Researcher: The target is a putative gamma-glutamylcyclotransferase from Pseudomonadota, with this sequence: MGPEFEQDGKHVFVYGSLMYLPVWGQVVKGVYPCLNAVAKGYQRHAVPGETYPAMVADPGAQVQGLVWLNVLPEDVKNLDAFEGPEYERREIEVVLNTSGETLKAETYIWLNPGVLTDELWSVSGFEAEGMQAFLNKHVGNWNSTGQRK

The starting design is an 83-residue minibinder: SREEEEERRLLAKFRRRLKEILRENGITDEEEIERLWQEWLRAYRVQKSSPIPPVSPEQRFLYIANVVLRDYRERKEEEEEEQ

Co-folded model of the target and the binder:
Amino acid sequence: MGPEFEQDGKHVFVYGSLMYLPVWGQVVKGVYPCLNAVAKGYQRHAVPGETYPAMVADPGAQVQGLVWLNVLPEDVKNLDAFEGPEYERREIEVVLNTSGETLKAETYIWLNPGVLTDELWSVSGFEAEGMQAFLNKHVGNWNSTGQRK
Amino acid sequence: SREEEEERRLLAKFRRRLKEILRENGITDEEEIERLWQEWLRAYRVQKSSPIPPVSPEQRFLYIANVVLRDYRERKEEEEEEQ
Repeated sequence: MGPEFEQDGKHVFVYGSLMYLPVWGQVVKGVYPCLNAVAKGYQRHAVPGETYPAMVADPGAQVQGLVWLNVLPEDVKNLDAFEGPEYERREIEVVLNTSGETLKAETYIWLNPGVLTDELWSVSGFEAEGMQAFLNKHVGNWNSTGQRK
Repeated sequence: SREEEEERRLLAKFRRRLKEILRENGITDEEEIERLWQEWLRAYRVQKSSPIPPVSPEQRFLYIANVVLRDYRERKEEEEEEQ
């Protein structure tokens, strides 16, 4: 355990658009490391009509995602605002792929399971087409060099 | 190693590009520009070790450049409010 972990930070498990640097970097101000992690007892559904997923409890299922480490309180507030009222931030345990150790992390649990179908969220579909649509609708074009124009 | 040499060449290219971007954004103090480059390098090292989905070197450069610029602008706004 080195001195790199800040005591005020929270680990944040993400399983959808926030796994991708073009999205993550528009939401948070800090730079954080992450690790591959699994949320056991959850399932990741497609949200009808949307490009982003919904994670809900589902015994016997699991979700492969990323845990961002020691996210500072300011950026947790930014993440809360980005996710909005359809999700609730809750603490869960995740399992690190590299070590098998468990880690407590915040994640965003979808609040309206009744609108979901059995359709699972497609990572490959998001990477192929959905991410660009998501960026255009929710984030804008950040590939500019930071100029105000 | 060969991989390290390629990285040095990319970083030299990105250093020049970041300095151009900073000057285009009105940041002309060379000491400040060098400090912002060091912030970029620190962030690069953090992101390089993370298992995020693949991004091109150019996408990574732009992501981190935007973070550095946003942080700089926020600091300047805070300094102005304190004065």

How does it sit on the target?

Modeller: All structures and binding outcomes here are computed, not measured. From the binder's second helix, A43, V46 and Q47 gather around target V31, and Q47 hydrogen-bonds to the backbone of target Y32. The following loop, S50 to V55, lies against target Y20, L21, W68 and the strand from C34 to N36. From the third helix, Y63, R70 and E74 meet the target between L21 and K29.

Researcher: Binder S50 hydrogen-bonds to the backbone of target C34. If I introduce S50L, does predicted binding go down?

Modeller: Yes, it drops sharply, and the binder has no reliable placement. Leucine adds bulk and lacks serine's hydroxyl, so the missing hydrogen bond is a likely cause. The starting design remains the parent sequence, on which the next round builds.

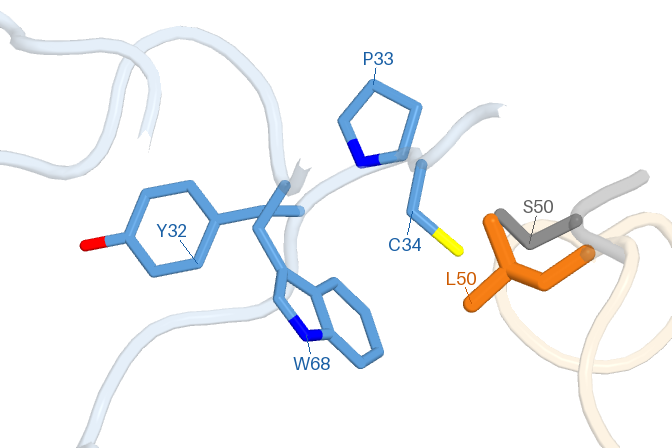
Binder edit S50L, with the old side chain gray, the new one orange, and target Y32, P33, C34 and W68 blue. Dashes in these pictures mark polar contacts in a single prediction; the discussion ignores those that don't recur across predictions.

Researcher: In the second helix, A43 touches target V31, and V46 touches target V31, Y32 and P33. Do A43L and V46L together do anything to binding at all?

Modeller: Yes, they are predicted to strengthen it. L43 stays on V31, while L46 meets target F5 and P33. Elsewhere, binder S50 settles against target C34, binder P53 reaches target M19, and binder R70 trades backbone hydrogen bonds at target G25 and V28 for K29. The larger nonpolar side chains may fill the interface better, though neither can be credited alone. Both enter the parent sequence.

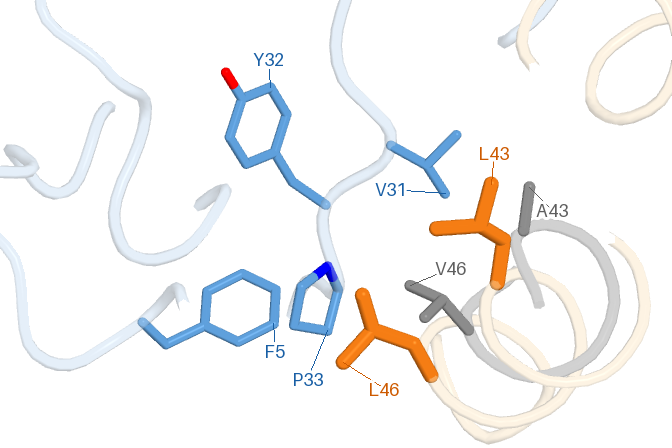
Binder edits A43L and V46L with target F5, V31, Y32 and P33.

Researcher: Q59, in the third helix, has no lasting contact with the target. How would you rate Q59M?

Modeller: Harmful to predicted binding, so the parent sequence stands. The methionine reaches target P22 and W142, but those added contacts don't explain the decline.

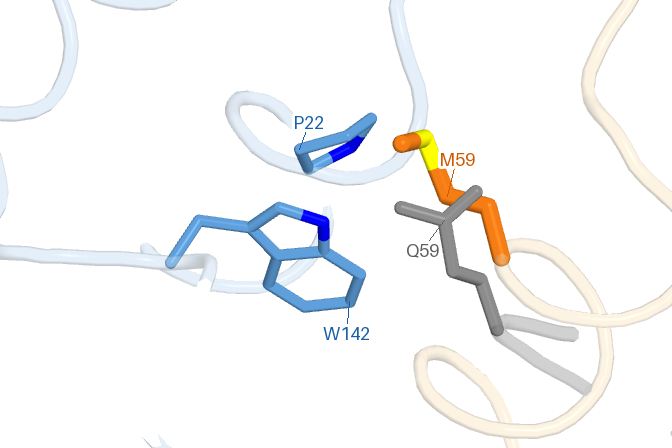
Binder edit Q59M with target P22 and W142.

Researcher: Loop residue I52 rests on target L21 and W68, while R70 in the third helix lies against target K29 and bonds to its backbone. If I introduce I52W and R70D, does binding go down?

Modeller: Yes, predicted binding falls steeply, and no dependable complex emerges. Tryptophan may be too large for the site, and aspartate's side chain cannot donate arginine's hydrogen bond. Either or both could be responsible.

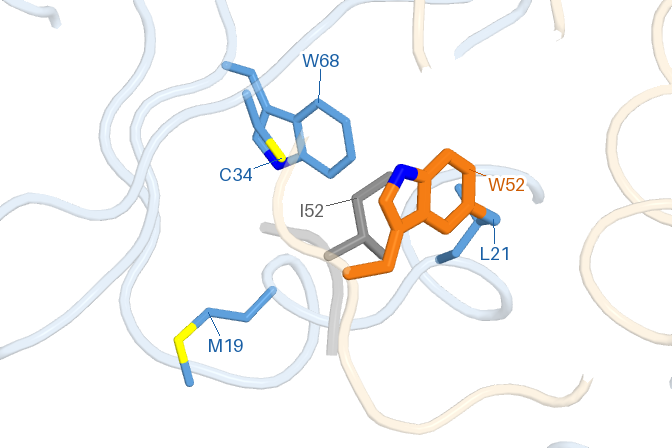
Binder edit I52W with target M19, L21, C34 and W68.

Researcher: D71, also in the third helix, makes no consistent target contact. Does D71H do anything to binding?

Modeller: Yes, it weakens it in the prediction. Histidine touches target K29 and hydrogen-bonds to its backbone, which looks useful and leaves the loss unexplained.

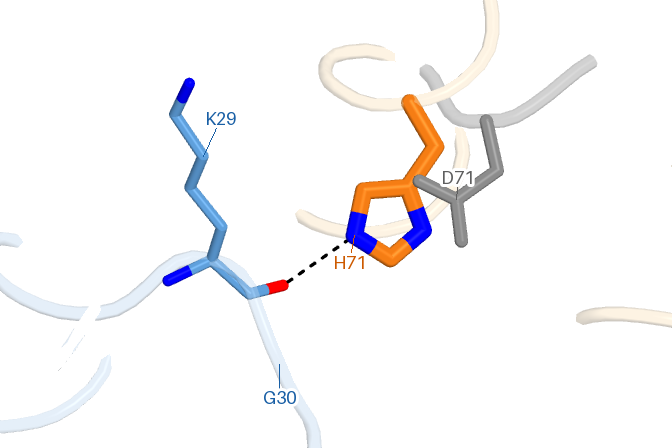
Binder edit D71H with target K29 and G30.

Researcher: R60 is in the same helix, likewise without a regular partner on the target. Rate R60E for binding.

Modeller: Very harmful, the prediction suggests, with no settled position for the binder. No direct contact accounts for that. Reversing the charge might disturb the binder's own fold or its electrostatic fit to an acidic target.

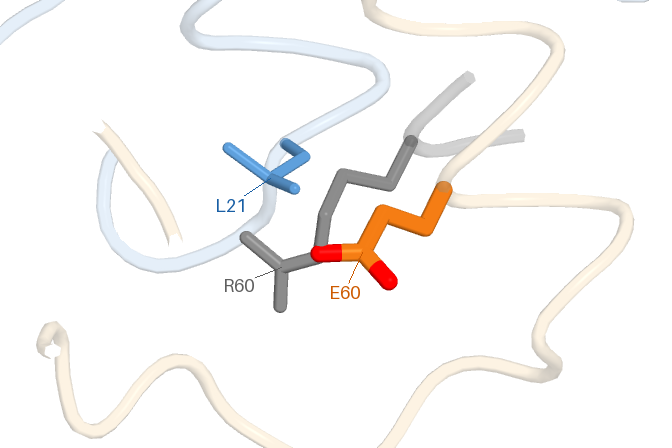
Binder edit R60E with target L21.

Researcher: Back to binder I52, against target L21 and W68. If I introduce I52D alone, does binding go down?

Modeller: Yes, computed binding drops a long way, and the docking becomes uncertain. Aspartate probably pays heavily for shedding water beside leucine and tryptophan, which offer its charge no counterpart.

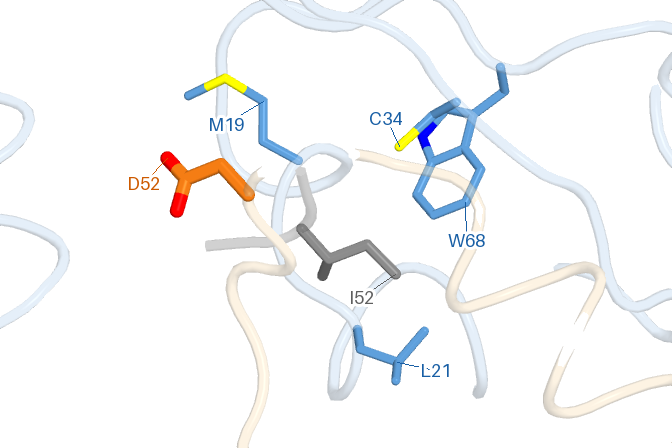
Binder edit I52D, laid onto the parent's pose, with target M19, L21, C34 and W68.

Researcher: R42, in the second helix, grazes target E4. Y63, in the third, contacts target L21, G25, V31 and W142 and hydrogen-bonds to the G30 backbone. Do R42K and Y63L affect binding at all?

Modeller: Yes, they greatly weaken modelled binding, leaving no trustworthy arrangement. I suspect the loss of tyrosine's broad ring and hydroxyl, since lysine preserves the charge at 42, but this round cannot separate the edits.

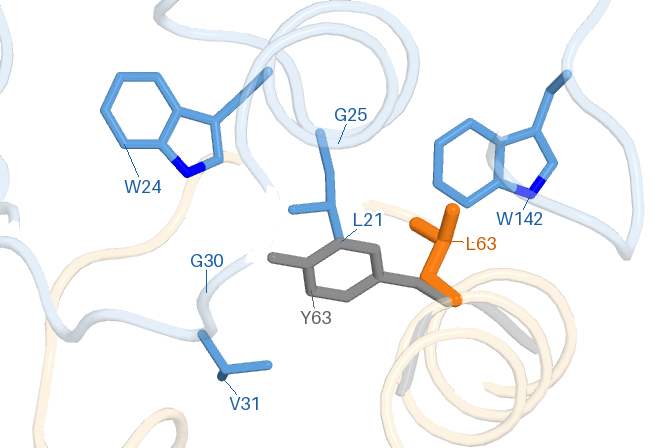
Binder edit Y63L, laid onto the parent's pose, with target L21, G25, G30, V31 and W142.

Researcher: With I52 on target L21 and W68, and Y63 spanning the patch around target G25 and G30, how do you rate I52Y plus Y63H?

Modeller: Severely harmful to expected binding, and the binder cannot be placed with confidence. Tyrosine may crowd position 52, while histidine may fall short of the G30 backbone. Their separate effects are unknown.

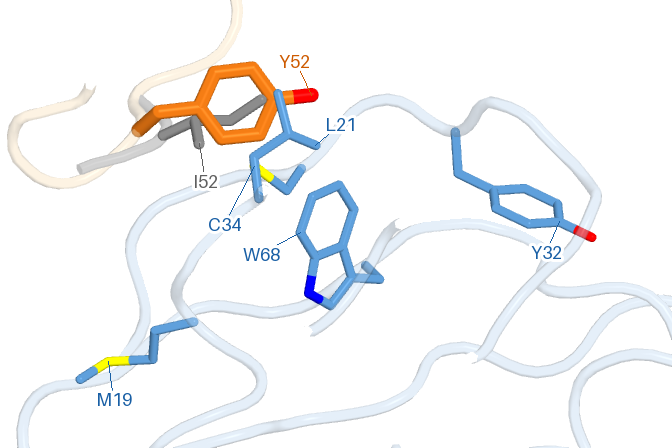
Binder edit I52Y with target M19, L21, Y32, C34 and W68.

Researcher: Q47, in the second helix, leans on target V31 and bonds to the Y32 backbone. If I introduce Q47N, does binding go down?

Modeller: Yes, a large drop is predicted. Yet asparagine keeps the same packing partner and hydrogen bond, so the contacts give no explanation. Being a carbon shorter, it may make them with poorer geometry.

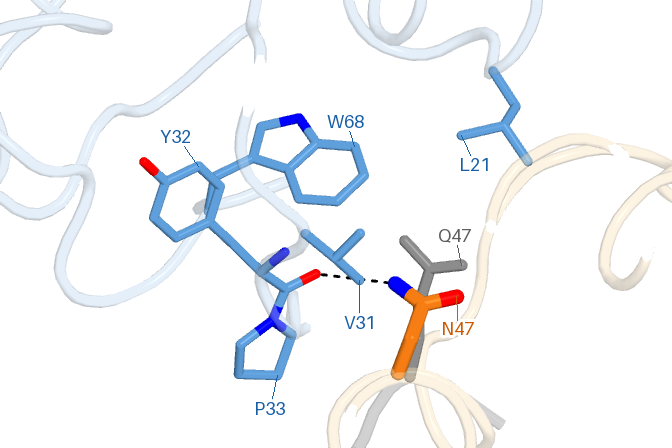
Binder edit Q47N with target L21, V31, Y32, P33 and W68.

Researcher: In the parent sequence, loop residue S50 sits against target P33 and C34 and bonds to the C34 backbone. Does S50V do anything to binding?

Modeller: Yes, predicted binding is far weaker, with no clear docking position. Valine is smaller than leucine but fares badly too, which points toward the hydroxyl they both lack, although its branching could also crowd the site.

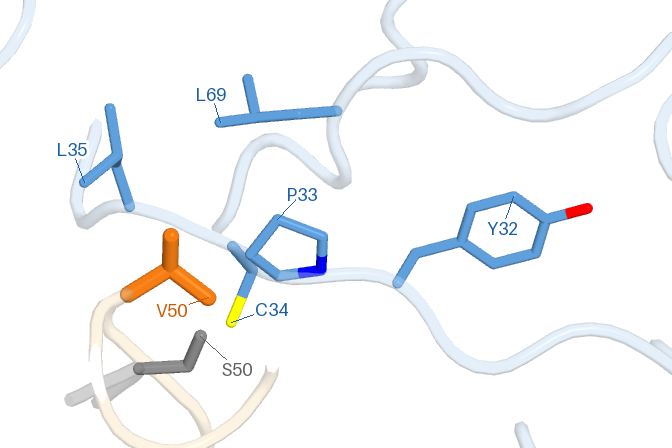
Binder edit S50V, laid onto the parent's pose, with target Y32, P33, C34 and L35.

Researcher: Rate S50G, at that same serine beside target P33 and C34.

Modeller: Very harmful, going by the prediction, and again the placement is unreliable. Glycine cannot crowd anything, so bulk alone doesn't explain this position. Losing the hydrogen bond fits all these replacements, and glycine may also loosen the loop.

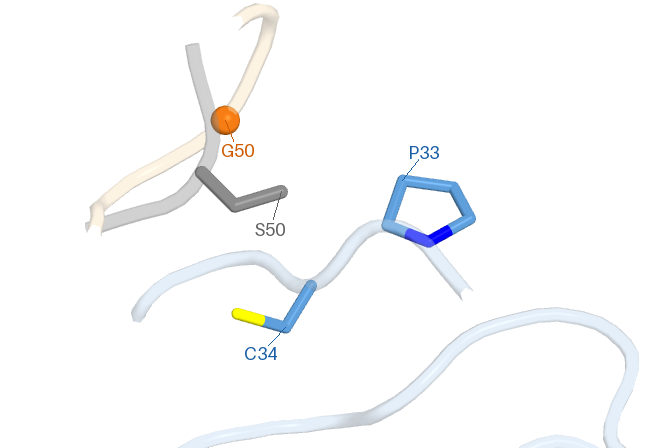
Binder edit S50G with target P33 and C34.

Researcher: Its loop neighbour P51 lies along the target strand at C34, L35 and N36. If I introduce P51M, does binding go down?

Modeller: Yes, modelled binding drops heavily. Methionine retains only C34 and the binder shifts, taking L46 off target P33 and I52 off target L21 and W68. Proline's rigid ring probably shapes the loop so that its neighbours meet their partners.

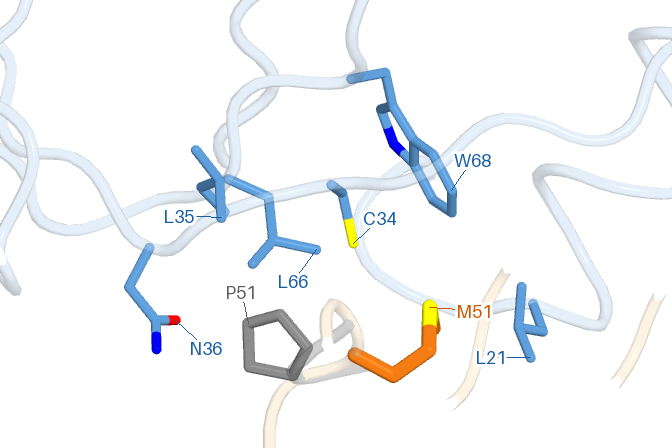
Binder edit P51M with target L21, C34, L35, N36 and W68.

Researcher: In the third helix, Y63 covers target L21, G25, V31 and W142 and bonds to G30, while N66 just brushes target S144. Do Y63R and N66S change binding at all?

Modeller: Yes, they are predicted to weaken it greatly, and no convincing complex forms. Arginine is probably a poor substitute for an aromatic ring on this largely nonpolar patch. Still, each Y63 replacement has come with another edit, so the case for tyrosine is circumstantial.

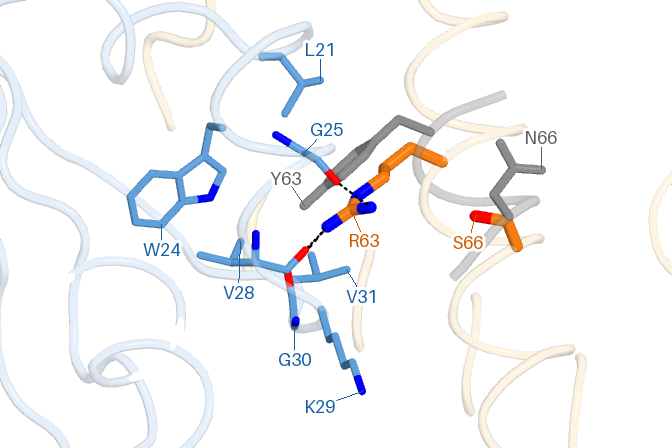
Binder edits Y63R and N66S with target L21, W24, G25, G30 and V31.

Researcher: P54 is in the binder's loop and has no persistent target contact. How would you rate P54L?

Modeller: Strongly beneficial to predicted binding. Leucine lies against target Y20 and E127, probably extending the interface over the tyrosine ring and the carbon portion of the glutamate. P54L joins A43L and V46L in the parent sequence.

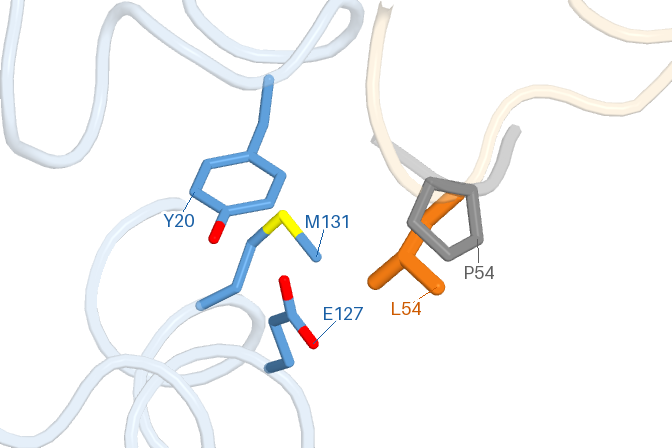
Binder edit P54L with target Y20, E127 and M131.

Researcher: Binder Q59 still has no stable partner on the target. If I introduce Q59M into this parent sequence, does binding go down?

Modeller: No, it holds about steady in the prediction, and the edit is not kept. Methionine now touches target L21 and P22. Its effect seems to depend on the surrounding design, but in neither setting do the extra contacts bring a gain.

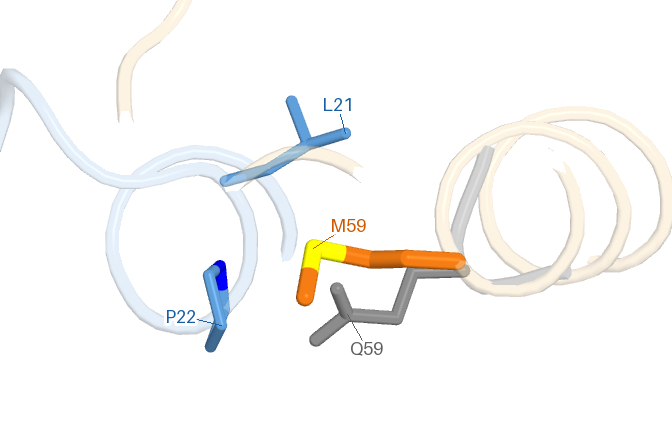
Binder edit Q59M with target L21 and P22.

Researcher: In the loop, S50 contacts target P33 and bonds to C34, and L54 rests on target Y20 and E127. Do S50A and L54R do anything to binding?

Modeller: Yes, they weaken computed binding. Alanine loses the hydrogen bond and only skims P33 and C34. Arginine keeps contact with Y20 and E127 and adds a salt bridge to E127. The missing hydroxyl would fit the earlier rounds, but arginine's own effect is unresolved. Neither edit is kept.

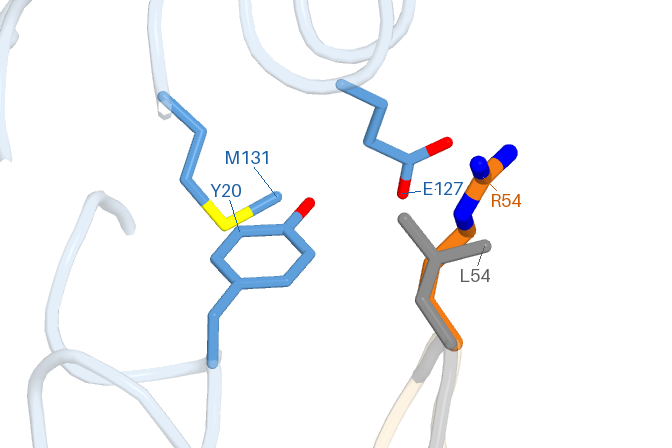
Binder edit L54R with target Y20, E127 and M131.

Researcher: Which design comes out best overall?

Modeller: The one carrying A43L, V46L and P54L, which has a confidently modelled interface and is predicted to bind far better than the start: SREEEEERRLLAKFRRRLKEILRENGITDEEEIERLWQEWLRLYRLQKSSPIPLVSPEQRFLYIANVVLRDYRERKEEEEEEQ

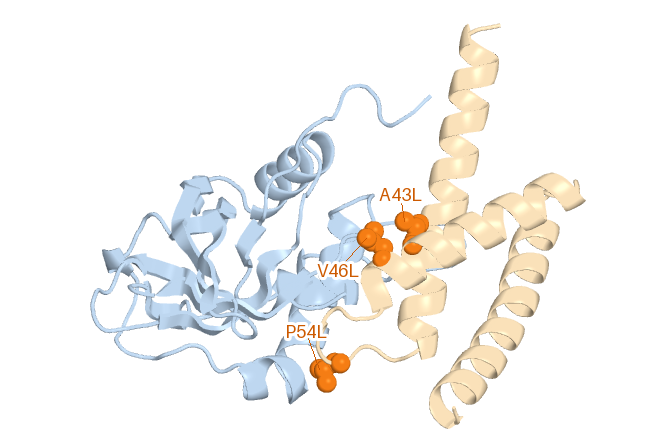
The whole final complex, with the target pale blue, the binder pale orange and the side chains that differ from the start as orange spheres.

Researcher: What does this target want from a binder?

Modeller: The predictions favor nonpolar packing combined with hydrogen bonds to the target's exposed backbone. In the second helix, that means leucines at 43 and 46, taken together, on target V31 and P33, and glutamine at 47 reaching target Y32. In the loop, they favor serine at 50 bonding to target C34, proline at 51 along the strand, a compact hydrophobic isoleucine at 52 on target L21 and W68, and leucine at 54 on target Y20 and E127. Binder P53 and V67 add packing, though neither is varied. In the third helix, tyrosine at 63 and arginine at 70 bond to the backbone of target G30 and K29 respectively, and look worth keeping on the evidence of paired edits.

The predictions argue against removing the hydroxyl at 50, shortening 47, giving up the proline at 51, or putting a negative charge at 52 or 60, and more tentatively against large aromatics at 52. Added contacts from methionine at 59 or histidine at 71 bring no predicted benefit.